# Editing a nanobody against a Streptomyces tetratricopeptide repeat protein

The target is a tetratricopeptide repeat protein from Streptomyces, and the chain used here may be only one domain of it. Proteins of this family are built from short helical repeats that often serve as docking surfaces for other proteins. The binder is a nanobody, a single antibody domain of 115 residues. Structures and binding effects here are all computed from models; nothing has been measured in a laboratory.

Target sequence: MRRVSGLDPQKVRQDAAERPADVAAQSAAADLDLVGGHVDDAFGRLVDTVRVTAGDDRNKARLHLLDLFEVVGAEDPRVTAARTALARVLF

Starting nanobody sequence: QVQLVESGGALVQPGGSLRLSCAASGFTVGKDIMRWYRQAPGKEREWVAGMLEGGSLISYEDSVKGRFTISRDDARNTVYLQMNSLKPEDTAVYYCNVLYRREYWGQGTQVTVSS

Predicted complex (target, then binder):
């Protein structure tokens, strides 16, 4: 059973599928992508979330993506590519 | 310098249990993702289980759900994989993997499930 007050992976995936502009849902799904080793999927998800949101929601998605860049590491080519993709959606 | 050392691999009979350990050094547990992978002879390495820092999100590959449990002991900086109800298809070299500012791999520990 749950060891801590954690998220159910199946519910995380379902919530993200049902609510593509829900930043919390997309952020949890991106975390799940990283747990499973799917780094580009995690980044693409959050870049897409930034693309389709505005205001506070957009900033939340951007900040979560930046947190994931820190986890993966600035030198990773996938981080470099995702920073470029993020810049294109922001400007 | 980050180092990961797996241990606990052994020969066990089908239905048996085994606990793998991954001792980590050279980093402070924090914003990290800890994962287990395995590679059977002649196959590509496959993801088995993963855990977000603090245990807030844990996920398993479908074929091991309910049989394997990932956990961590922060005081010992060690990640565990408890493997129950082992099957011959679980035979593989098991690798610890940590994502902490870059990706780190251990050298692997052999698990063999055979009669």
């Amino acid at each position: 059973m749950r060891r801590v007050s954690g998220l159910d992976p199946q519910k995380v995936r379902q919530d993200a599928a049902e609510r593509p502009a829900d930043v919390a849902a997309q952020s949890a799904a991106a975390d799940l992508d990283l747990v499973g080793g799917h780094v580009d999927d995690a980044f693409g998800r959050l870049v897409d979330t930034v693309r389709v949101t505005a205001g506070d929601d957009r900033n939340k998605a951007r900040l979560h993506l930046l947190d994931l860049f820190e986890v993966v590491g600035a030198e990773d080519p996938r981080v470099t590519a995702a920073r470029t993709a993020l810049a294109r959606v922001l400007f | 310098q980050v180092q990961l050392v797996e241990s606990g691999g052994a020969l066990v009979q089908p239905g048996g249990s085994l606990r793998l350990s991954c001792a980590a050094s050279g980093f402070t547990v924090g914003k990290d993702i800890m994962r287990w992978y395995r590679q059977a002879p002649g196959k590509e390495r496959e993801w088995v289980a993963g855990m977000l820092e603090g245990g807030s999100l844990i996920s398993y590959e479908d074929s091991v759900k309910g049989r394997f449990t990932i956990s961590r002991d922060d005081a010992r900086n060690t990640v565990y994989l408890q493997m129950n109800s082992l099957k011959p298809e679980d035979t593989a070299v098991y690798y610890c993997n940590v994502l902490y500012r870059r990706e780190y791999w251990g050298q692997g520990t052999q698990v063999t499930v055979s009669s």

Both chains are numbered sequentially from their first residue.

The site on the target combines helix and loop. Its helical part includes Pro9, Asp31, Leu32, Leu34, Val35, Glu70, Val71 and Val72, and its loop part includes Val4, Leu7, Gly37 and Gly73. Most of this surface is greasy, with two acidic residues, Asp31 and Glu70, set into it.

The starting nanobody meets the site with all three CDR loops and one framework residue. In CDR1, Ile33 packs against target Leu34, Val35 and Val71, while the Arg35 side chain hydrogen-bonds to the backbone of Leu34. Framework Trp47 hydrogen-bonds to the backbone of Val35. In CDR2, Leu57 sits among Leu7, Pro9, Asp31 and Leu32. In CDR3, Leu99 rests on Val71 and Val72, and the backbones of Arg101 and Arg102 pair with those same two valines. This design is the first current lead.

## Step 1: L99A/R101D

Both edits fall in CDR3. In the current lead, Leu99 packs against target Val71 and Val72, and Arg101 forms a backbone-to-backbone hydrogen bond with Val71. The edits shrink the first side chain to a methyl group and turn the second from positive to negative.

Record for L99A/R101D. Predicted outcome: a large loss of affinity. The current lead stays as it is.

The model no longer places the binder with confidence, so no new contacts can be read. Ala99 offers less greasy surface to the valines, and Asp101 brings a negative charge toward acidic Glu70; either could plausibly hurt, and the pair cannot be separated.

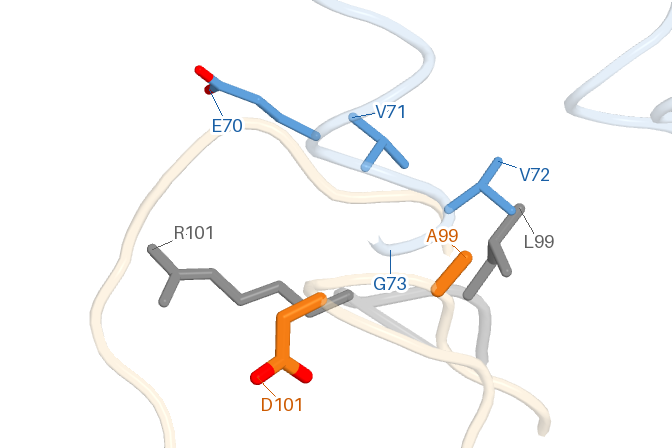
L99A/R101D in close-up near target Glu70, Val71, Val72 and Gly73, with the old side chains gray, the new ones orange and the target's residues blue. Only one of the repeated predictions is pictured each time, with dashes for its possible hydrogen bonds; a bond that most other predictions lack is treated as absent in the text.

## Step 2: R102G

Arg102, also in CDR3, forms a backbone-to-backbone hydrogen bond with target Val72. Its long charged side chain has no listed contact of its own. The edit removes that side chain entirely.

On this prediction, R102G would make binding much stronger. It is carried forward, and the current lead now has Gly102.

The backbone of Gly102 now hydrogen-bonds with both Val71 and Val72, and binder Glu103 gains a salt bridge with target Arg78. Leu99, meanwhile, loses its packing on the two valines. A likely reason for the gain is that, without a bulky side chain, the backbone at 102 can settle more closely against the target.

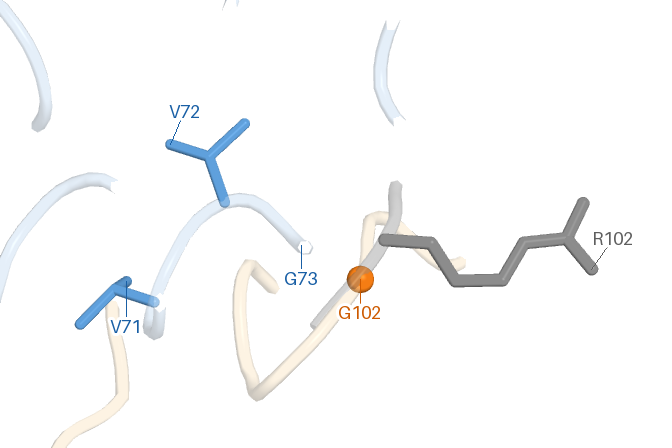
R102G in close-up, with target Val71, Val72 and Gly73.

## Step 3: L52I

Leu52 is in CDR2, where it makes only light contact with target Asp31 and Val35. The edit keeps the side chain greasy and the same size but moves its branch point closer to the backbone.

Scoring of L52I against the target places it below the current lead, by a plain margin. Leu52 is kept.

Ile52 actually packs more fully on Asp31 and Val35 than leucine did. Elsewhere, the salt bridge between Glu103 and target Arg78 disappears. The local contacts do not explain the predicted loss, and it is uncertain how much the missing salt bridge matters.

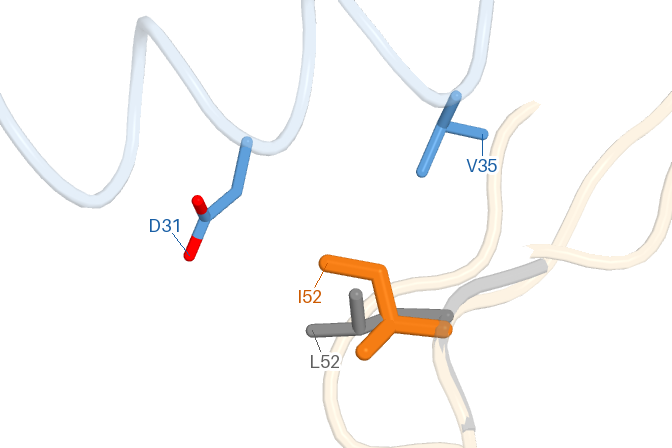
L52I in close-up, with target Asp31 and Val35.

## Step 4: R35T/L57V

This step joins a CDR1 edit to a CDR2 edit. The Arg35 side chain hydrogen-bonds to the backbone of target Leu34 and lies along Val35. Leu57 packs against Leu7, Asp31 and Leu32. Both replacements are smaller.

Record for R35T/L57V. Predicted outcome: a large loss of affinity. Neither edit is kept.

The modelled complex becomes too uncertain to interpret. Threonine is much shorter than arginine and probably cannot make the same reach to Leu34, while valine fills less space than leucine. The two effects arrive together, so neither can be given the blame.

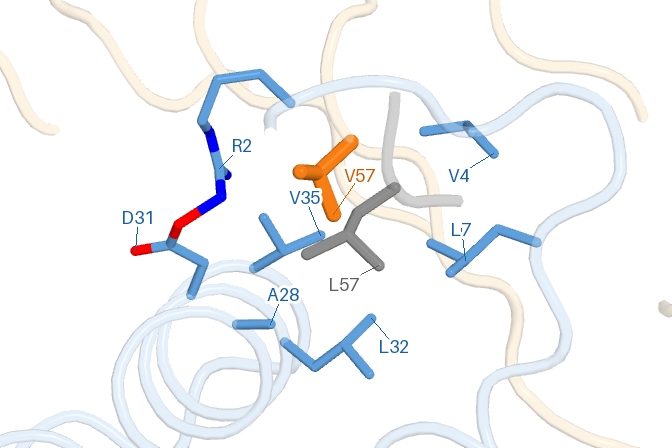
R35T/L57V in close-up, showing position 57 with target Arg2, Val4, Leu7, Ala28, Asp31, Leu32 and Val35.

## Step 5: G50L/I58F

Both positions belong to CDR2 and sit at the margin of the contact surface. Gly50 lightly touches target Val35, and Ile58 lightly touches Pro9. The edits put larger greasy side chains at both.

On this prediction, G50L/I58F would make binding much weaker. The current lead keeps Gly50 and Ile58.

No reliable placement of the edited binder emerges, so its contacts are unknown. Added bulk may crowd the interface or disturb the loop itself, but the step does not show which edit matters more.

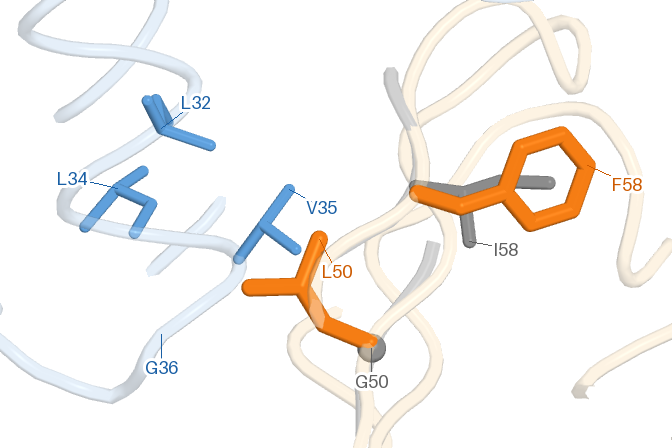
G50L/I58F in close-up, laid onto the earlier design's pose, with target Leu32, Leu34, Val35 and Gly36.

## Step 6: G54L

Gly54 lies in CDR2 and only brushes target Val4. The edit adds a sizeable greasy side chain where there was none.

Scoring of G54L against the target places it below the current lead, a plain loss rather than a large one. Gly54 stays.

Leu54 finds no lasting contact with the target, and even the light touch on Val4 is gone. The likely reason is that a greasy side chain with no partner adds nothing to the interface, and may cost the loop some of glycine's freedom.

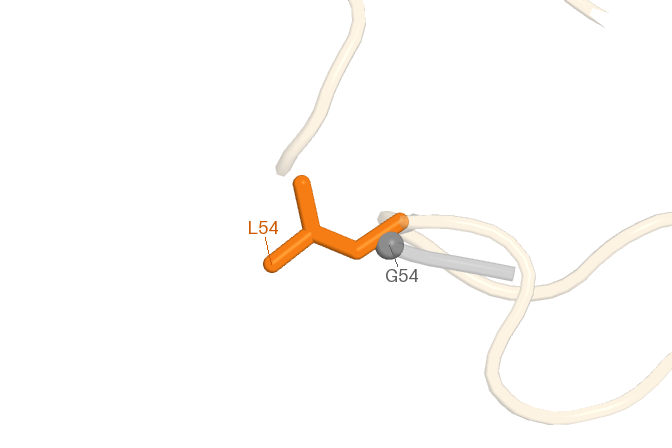
G54L in close-up, with no target residue close enough to be drawn.

## Step 7: G102Q

The edit returns to CDR3. Gly102 forms backbone hydrogen bonds with target Val71 and Val72. Glutamine would restore a long side chain here, this time polar but uncharged.

Record for G102Q. Predicted outcome: a large loss of affinity. Gly102 remains in the current lead.

The pose loses its reliability, and it cannot be said whether the backbone bonds survive. With charge ruled out as the cause, side-chain bulk at 102 is the simplest explanation.

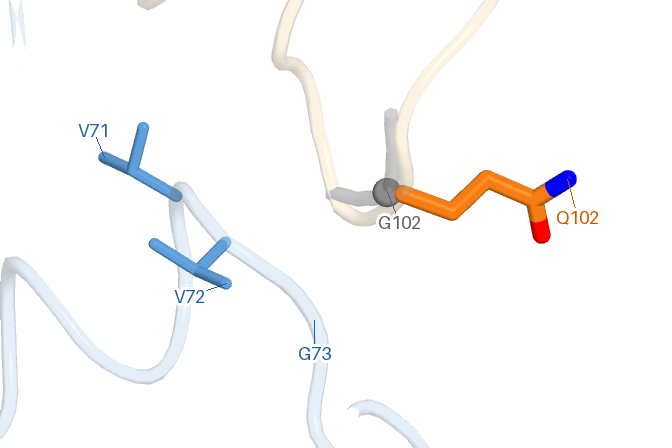
G102Q in close-up, with target Val71, Val72 and Gly73.

## Step 8: R101V/G102A

Two neighboring CDR3 residues change. Arg101 makes a salt bridge with target Glu70 and a backbone hydrogen bond with Val71. Gly102 has its backbone hydrogen bonds to Val71 and Val72. Valine removes the positive charge, and alanine adds a single methyl group.

On this prediction, R101V/G102A would make binding much weaker. Both edits are dropped.

Val101 keeps the backbone bond to Val71 but has no charge to offer Glu70. Ala102 is left with glancing contact to Val71, Val72 and Gly73, without its hydrogen bonds, and the link between Glu103 and target Arg78 is lost too. Fewer polar ties probably account for the drop, though the share of each edit is unknown.

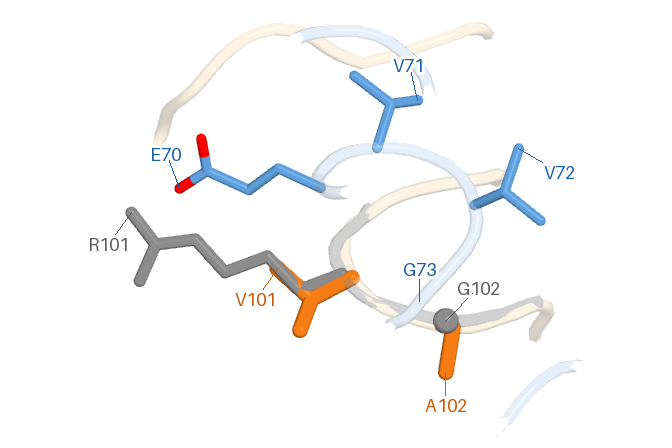
R101V/G102A in close-up, with target Glu70, Val71, Val72 and Gly73.

## Step 9: D32S/Y100R

Asp32 is in CDR1 and has no steady contact with the target. Tyr100 is in CDR3 and only grazes target Val71. One edit removes a negative charge, and the other adds a positive one.

Scoring of D32S/Y100R against the target places it above the current lead, by a plain margin. Both edits are carried forward.

At the edited positions little changes: Ser32 still has no steady contact, and Arg100 still only grazes Val71. The differences lie nearby. Leu52 now packs on Val35, and Leu99 packs on Leu34 and Val71, while the salt bridge from Glu103 to Arg78 is lost. A more positive binder may suit a site containing Asp31 and Glu70, but this is tentative, and the two edits cannot be told apart.

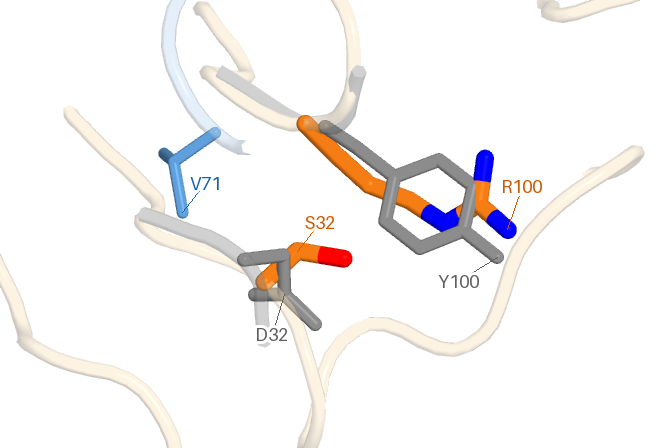
D32S/Y100R in close-up, with target Val71.

## Step 10: L99I

In the current lead, Leu99 packs on target Leu34, Val71 and Val72, joining the CDR3 loop to the greasy center of the site. Isoleucine is equally greasy and equal in size, but differently branched.

Record for L99I. Predicted outcome: a large loss of affinity. Leu99 is kept.

Ile99 packs only on Val72; its contacts with Leu34 and Val71 are gone. The change in side-chain shape is the likely cause, since greasiness and size are nearly the same.

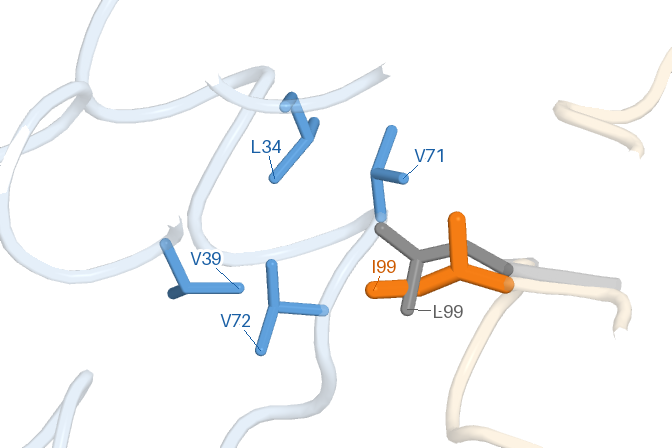
L99I in close-up, with target Leu34, Val39, Val71 and Val72.

## Step 11: S59I

Ser59, in CDR2, lightly touches target Pro9, Leu32 and Val35. With three greasy neighbors, a greasy replacement looks reasonable on paper.

On this prediction, S59I would make binding much weaker. Ser59 stays in the current lead.

Ile59 does pack on Pro9, Leu32 and Val35, as its chemistry suggests. However, Trp47 loses its packing on Val35, and Leu57 loses Asp31. The larger side chain probably gains its own contacts at the expense of its neighbors'.

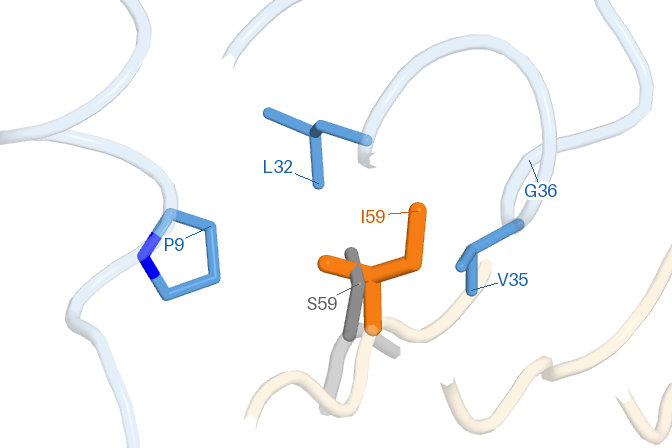
S59I in close-up, with target Pro9, Leu32, Val35 and Gly36.

## Step 12: L57F/S59A

Both edits are in CDR2. Leu57 packs on target Leu7, Asp31 and Leu32, and Ser59 lightly touches Pro9, Leu32 and Val35. Phenylalanine is larger and aromatic, while alanine is slightly smaller than serine and not polar.

Scoring of L57F/S59A against the target places it far below the current lead. Neither edit is kept.

The model gives no trustworthy arrangement for either new residue. The pocket around position 57 may not accept an aromatic ring, but this pair alone cannot show whether Phe57 or Ala59 does the damage.

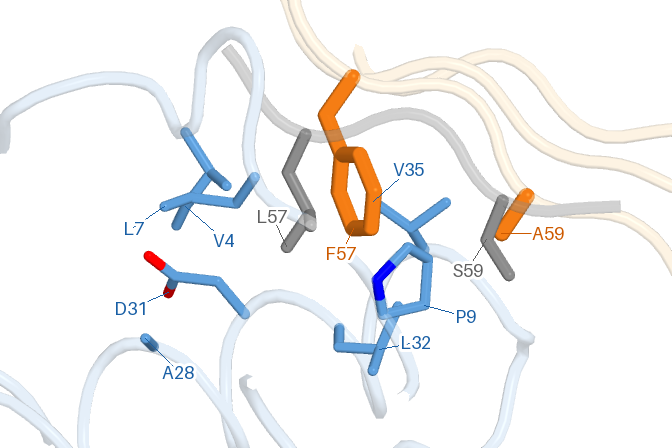
L57F/S59A in close-up, with target Val4, Leu7, Pro9, Ala28, Asp31, Leu32 and Val35.

## Step 13: L57F

This step takes the same phenylalanine edit by itself. Leu57 again starts from its contacts with target Leu7, Asp31 and Leu32, and Ser59 is left untouched.

Record for L57F. Predicted outcome: a large loss of affinity. Leu57 stays.

Again the binder cannot be placed with confidence. Phe57 is therefore enough by itself to produce a large predicted loss, most likely because the ring is too bulky for the space leucine fills. The effect of Ala59 on its own remains unknown.

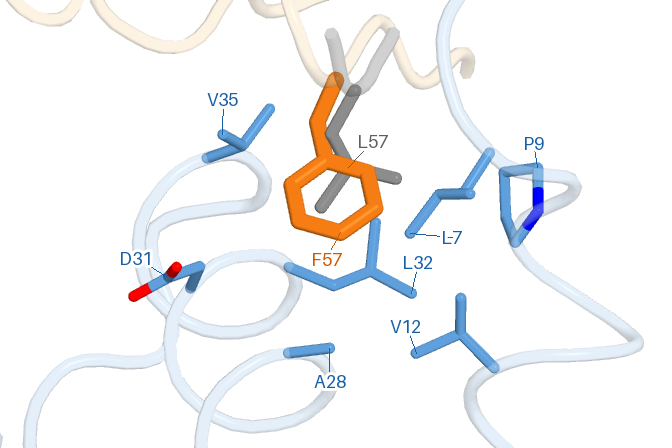
L57F in close-up, with target Leu7, Pro9, Val12, Ala28, Asp31, Leu32 and Val35.

## Step 14: L52V

Leu52 now packs on both Asp31 and Val35 of the target. Valine is still greasy but shorter.

On this prediction, L52V would make binding weaker, by a plain margin. The current lead keeps Leu52.

Val52 packs on the same two target residues, so the listed contacts do not explain the loss. Valine's smaller size might leave the contact less well filled, but that is only a guess.

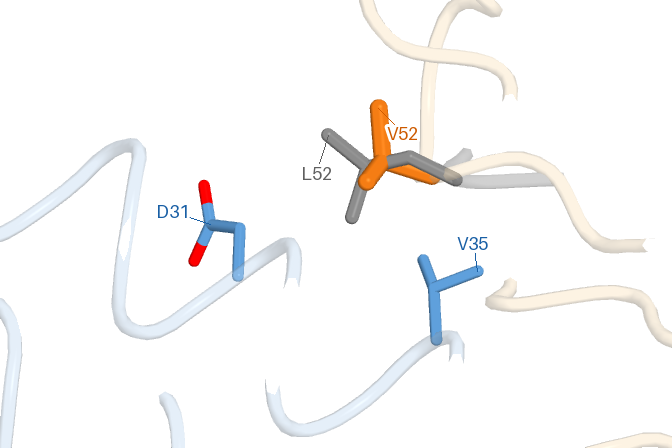
L52V in close-up, with target Asp31 and Val35.

## Step 15: G102D

Gly102 holds target Val71 and Val72 through its backbone. Aspartate would add a short, negatively charged side chain at that point.

Scoring of G102D against the target places it far below the current lead. Gly102 is retained.

The predicted pose is too unsure to give contacts. Any side chain here may interfere with the close backbone pairing, and aspartate also brings a charge that the two valines cannot satisfy.

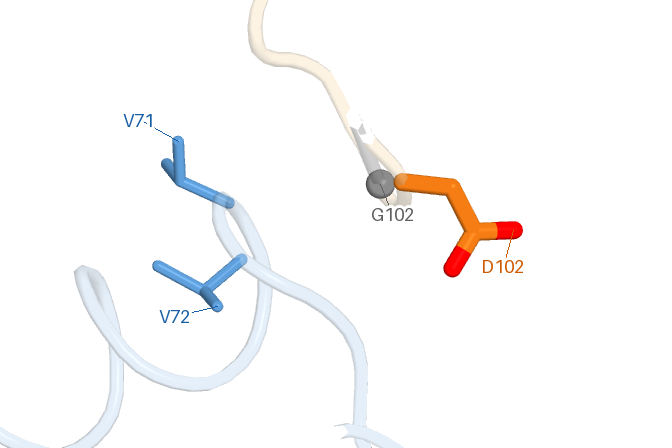
G102D in close-up, with target Val71 and Val72.

## Step 16: I33V/G102R

Ile33, in CDR1, packs on target Leu34 and Val35. Gly102 makes its usual backbone bonds to Val71 and Val72. The first edit trims a greasy side chain slightly; the second restores the arginine of the starting design.

Record for I33V/G102R. Predicted outcome: a large loss of affinity. Both edits are set aside.

The complex cannot be modelled reliably with this pair. Bringing back a long side chain at 102 would be expected to hurt, given the large predicted gain when it was removed. Whether Val33 adds to the loss cannot be judged.

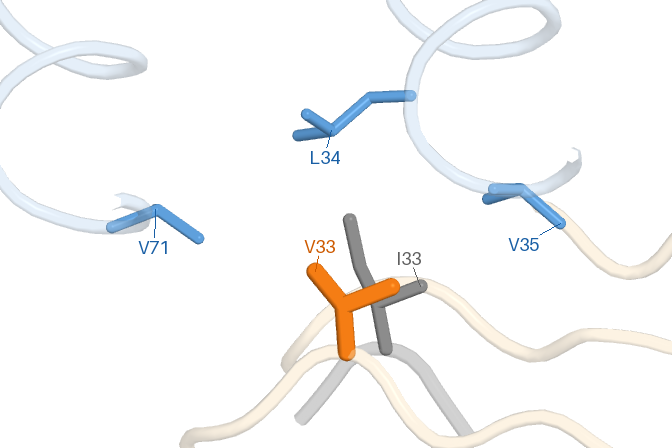
I33V/G102R in close-up, showing position 33 with target Leu34, Val35 and Val71.

## Step 17: S59E

Ser59 still makes light contact with target Pro9, Leu32 and Val35. Glutamate is longer and negatively charged, and target Arg13 is near enough to be a possible partner.

On this prediction, S59E would make binding weaker, by a plain margin. Ser59 remains.

Glu59 does form a salt bridge with Arg13, and it packs on Pro9 and Leu32. Leu57, however, loses its packing on Asp31. The new charge pair apparently does not repay what is disturbed nearby.

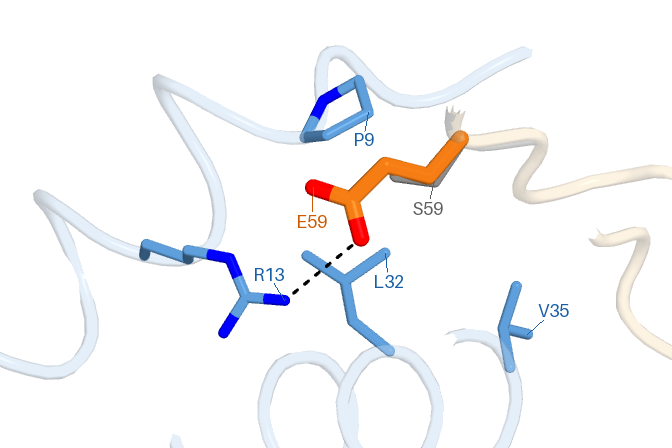
S59E in close-up, with target Pro9, Arg13, Leu32 and Val35.

## Step 18: L99Y

Leu99 packs on target Leu34, Val71 and Val72. Tyrosine is larger and aromatic, and it carries a polar hydroxyl group.

Scoring of L99Y against the target places it far below the current lead. Leu99 is kept.

Tyr99 packs on Val39 and Val71, giving up Leu34 and Val72. The bigger side chain probably cannot fit where leucine does and settles against a different part of the surface.

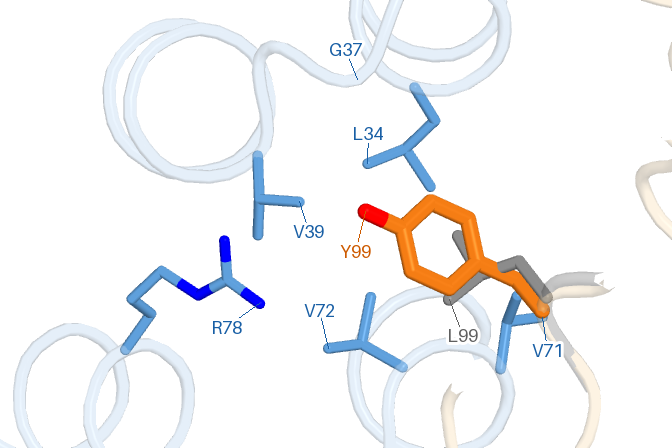
L99Y in close-up, with target Leu34, Gly37, Val39, Val71, Val72 and Arg78.

## Step 19: E53Q

Glu53, in CDR2, lightly touches target Val71. Glutamine has nearly the same size and shape but no charge.

Record for E53Q. Predicted outcome: a plain gain of affinity. The edit is carried forward.

Gln53 still grazes Val71 and adds a light touch on Met1. So small a change in contact hardly explains the gain. Losing a negative charge near a site that contains Glu70 may be what helps.

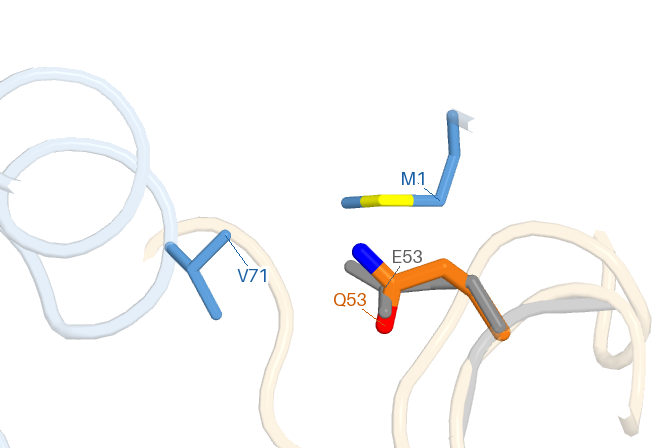
E53Q in close-up, with target Met1 and Val71.

## The final lead

The best design overall is the starting nanobody with D32S/E53Q/Y100R/R102G, and its predicted binding is far stronger than the start's. The model places it with confidence.

Final nanobody sequence: QVQLVESGGALVQPGGSLRLSCAASGFTVGKSIMRWYRQAPGKEREWVAGMLQGGSLISYEDSVKGRFTISRDDARNTVYLQMNSLKPEDTAVYYCNVLRRGEYWGQGTQVTVSS

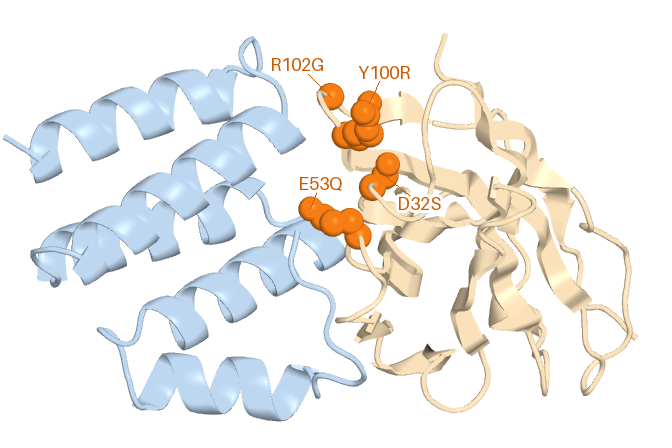
The whole final complex, with the target pale blue, the binder pale orange, and the side chains that differ from the start shown as orange spheres.

## What this target wants from a binder

The predictions favor a greasy core framed by backbone hydrogen bonds. Leucine is the best residue tried at binder positions 52, 57 and 99. At 99 it spans target Leu34, Val71 and Val72, and alanine (tried with R101D), isoleucine and tyrosine all fare much worse. At 57 it sits among Leu7, Pro9, Asp31 and Leu32; phenylalanine alone is predicted to be very costly, and valine failed only in company with R35T. At 52 the preference is milder and the contacts do not explain it.

Position 102 calls for glycine. Every side chain tried there is predicted to be much worse, though alanine and the returning arginine were each tested with a second edit. The backbone pairing with Val71 and Val72 seems to need that space.

Arginine looks suitable at 35, where it reaches the backbone of Leu34, and at 101, where it meets Glu70. Both were changed only in pairs, so their individual worth is unproven. The same caution covers Ile33, Gly50 and Ile58.

Around the core, the predictions favor small residues at 54 and 59. Leucine at 54 finds no partner, while isoleucine and glutamate at 59 gain contacts of their own but disturb neighboring ones. More contacts at one position are no guarantee of a better interface.

Finally, the predictions lean against extra negative charge on the binder near Asp31 and Glu70. E53Q is favorable, as is the pair D32S/Y100R, though charge remains an inferred reason for both.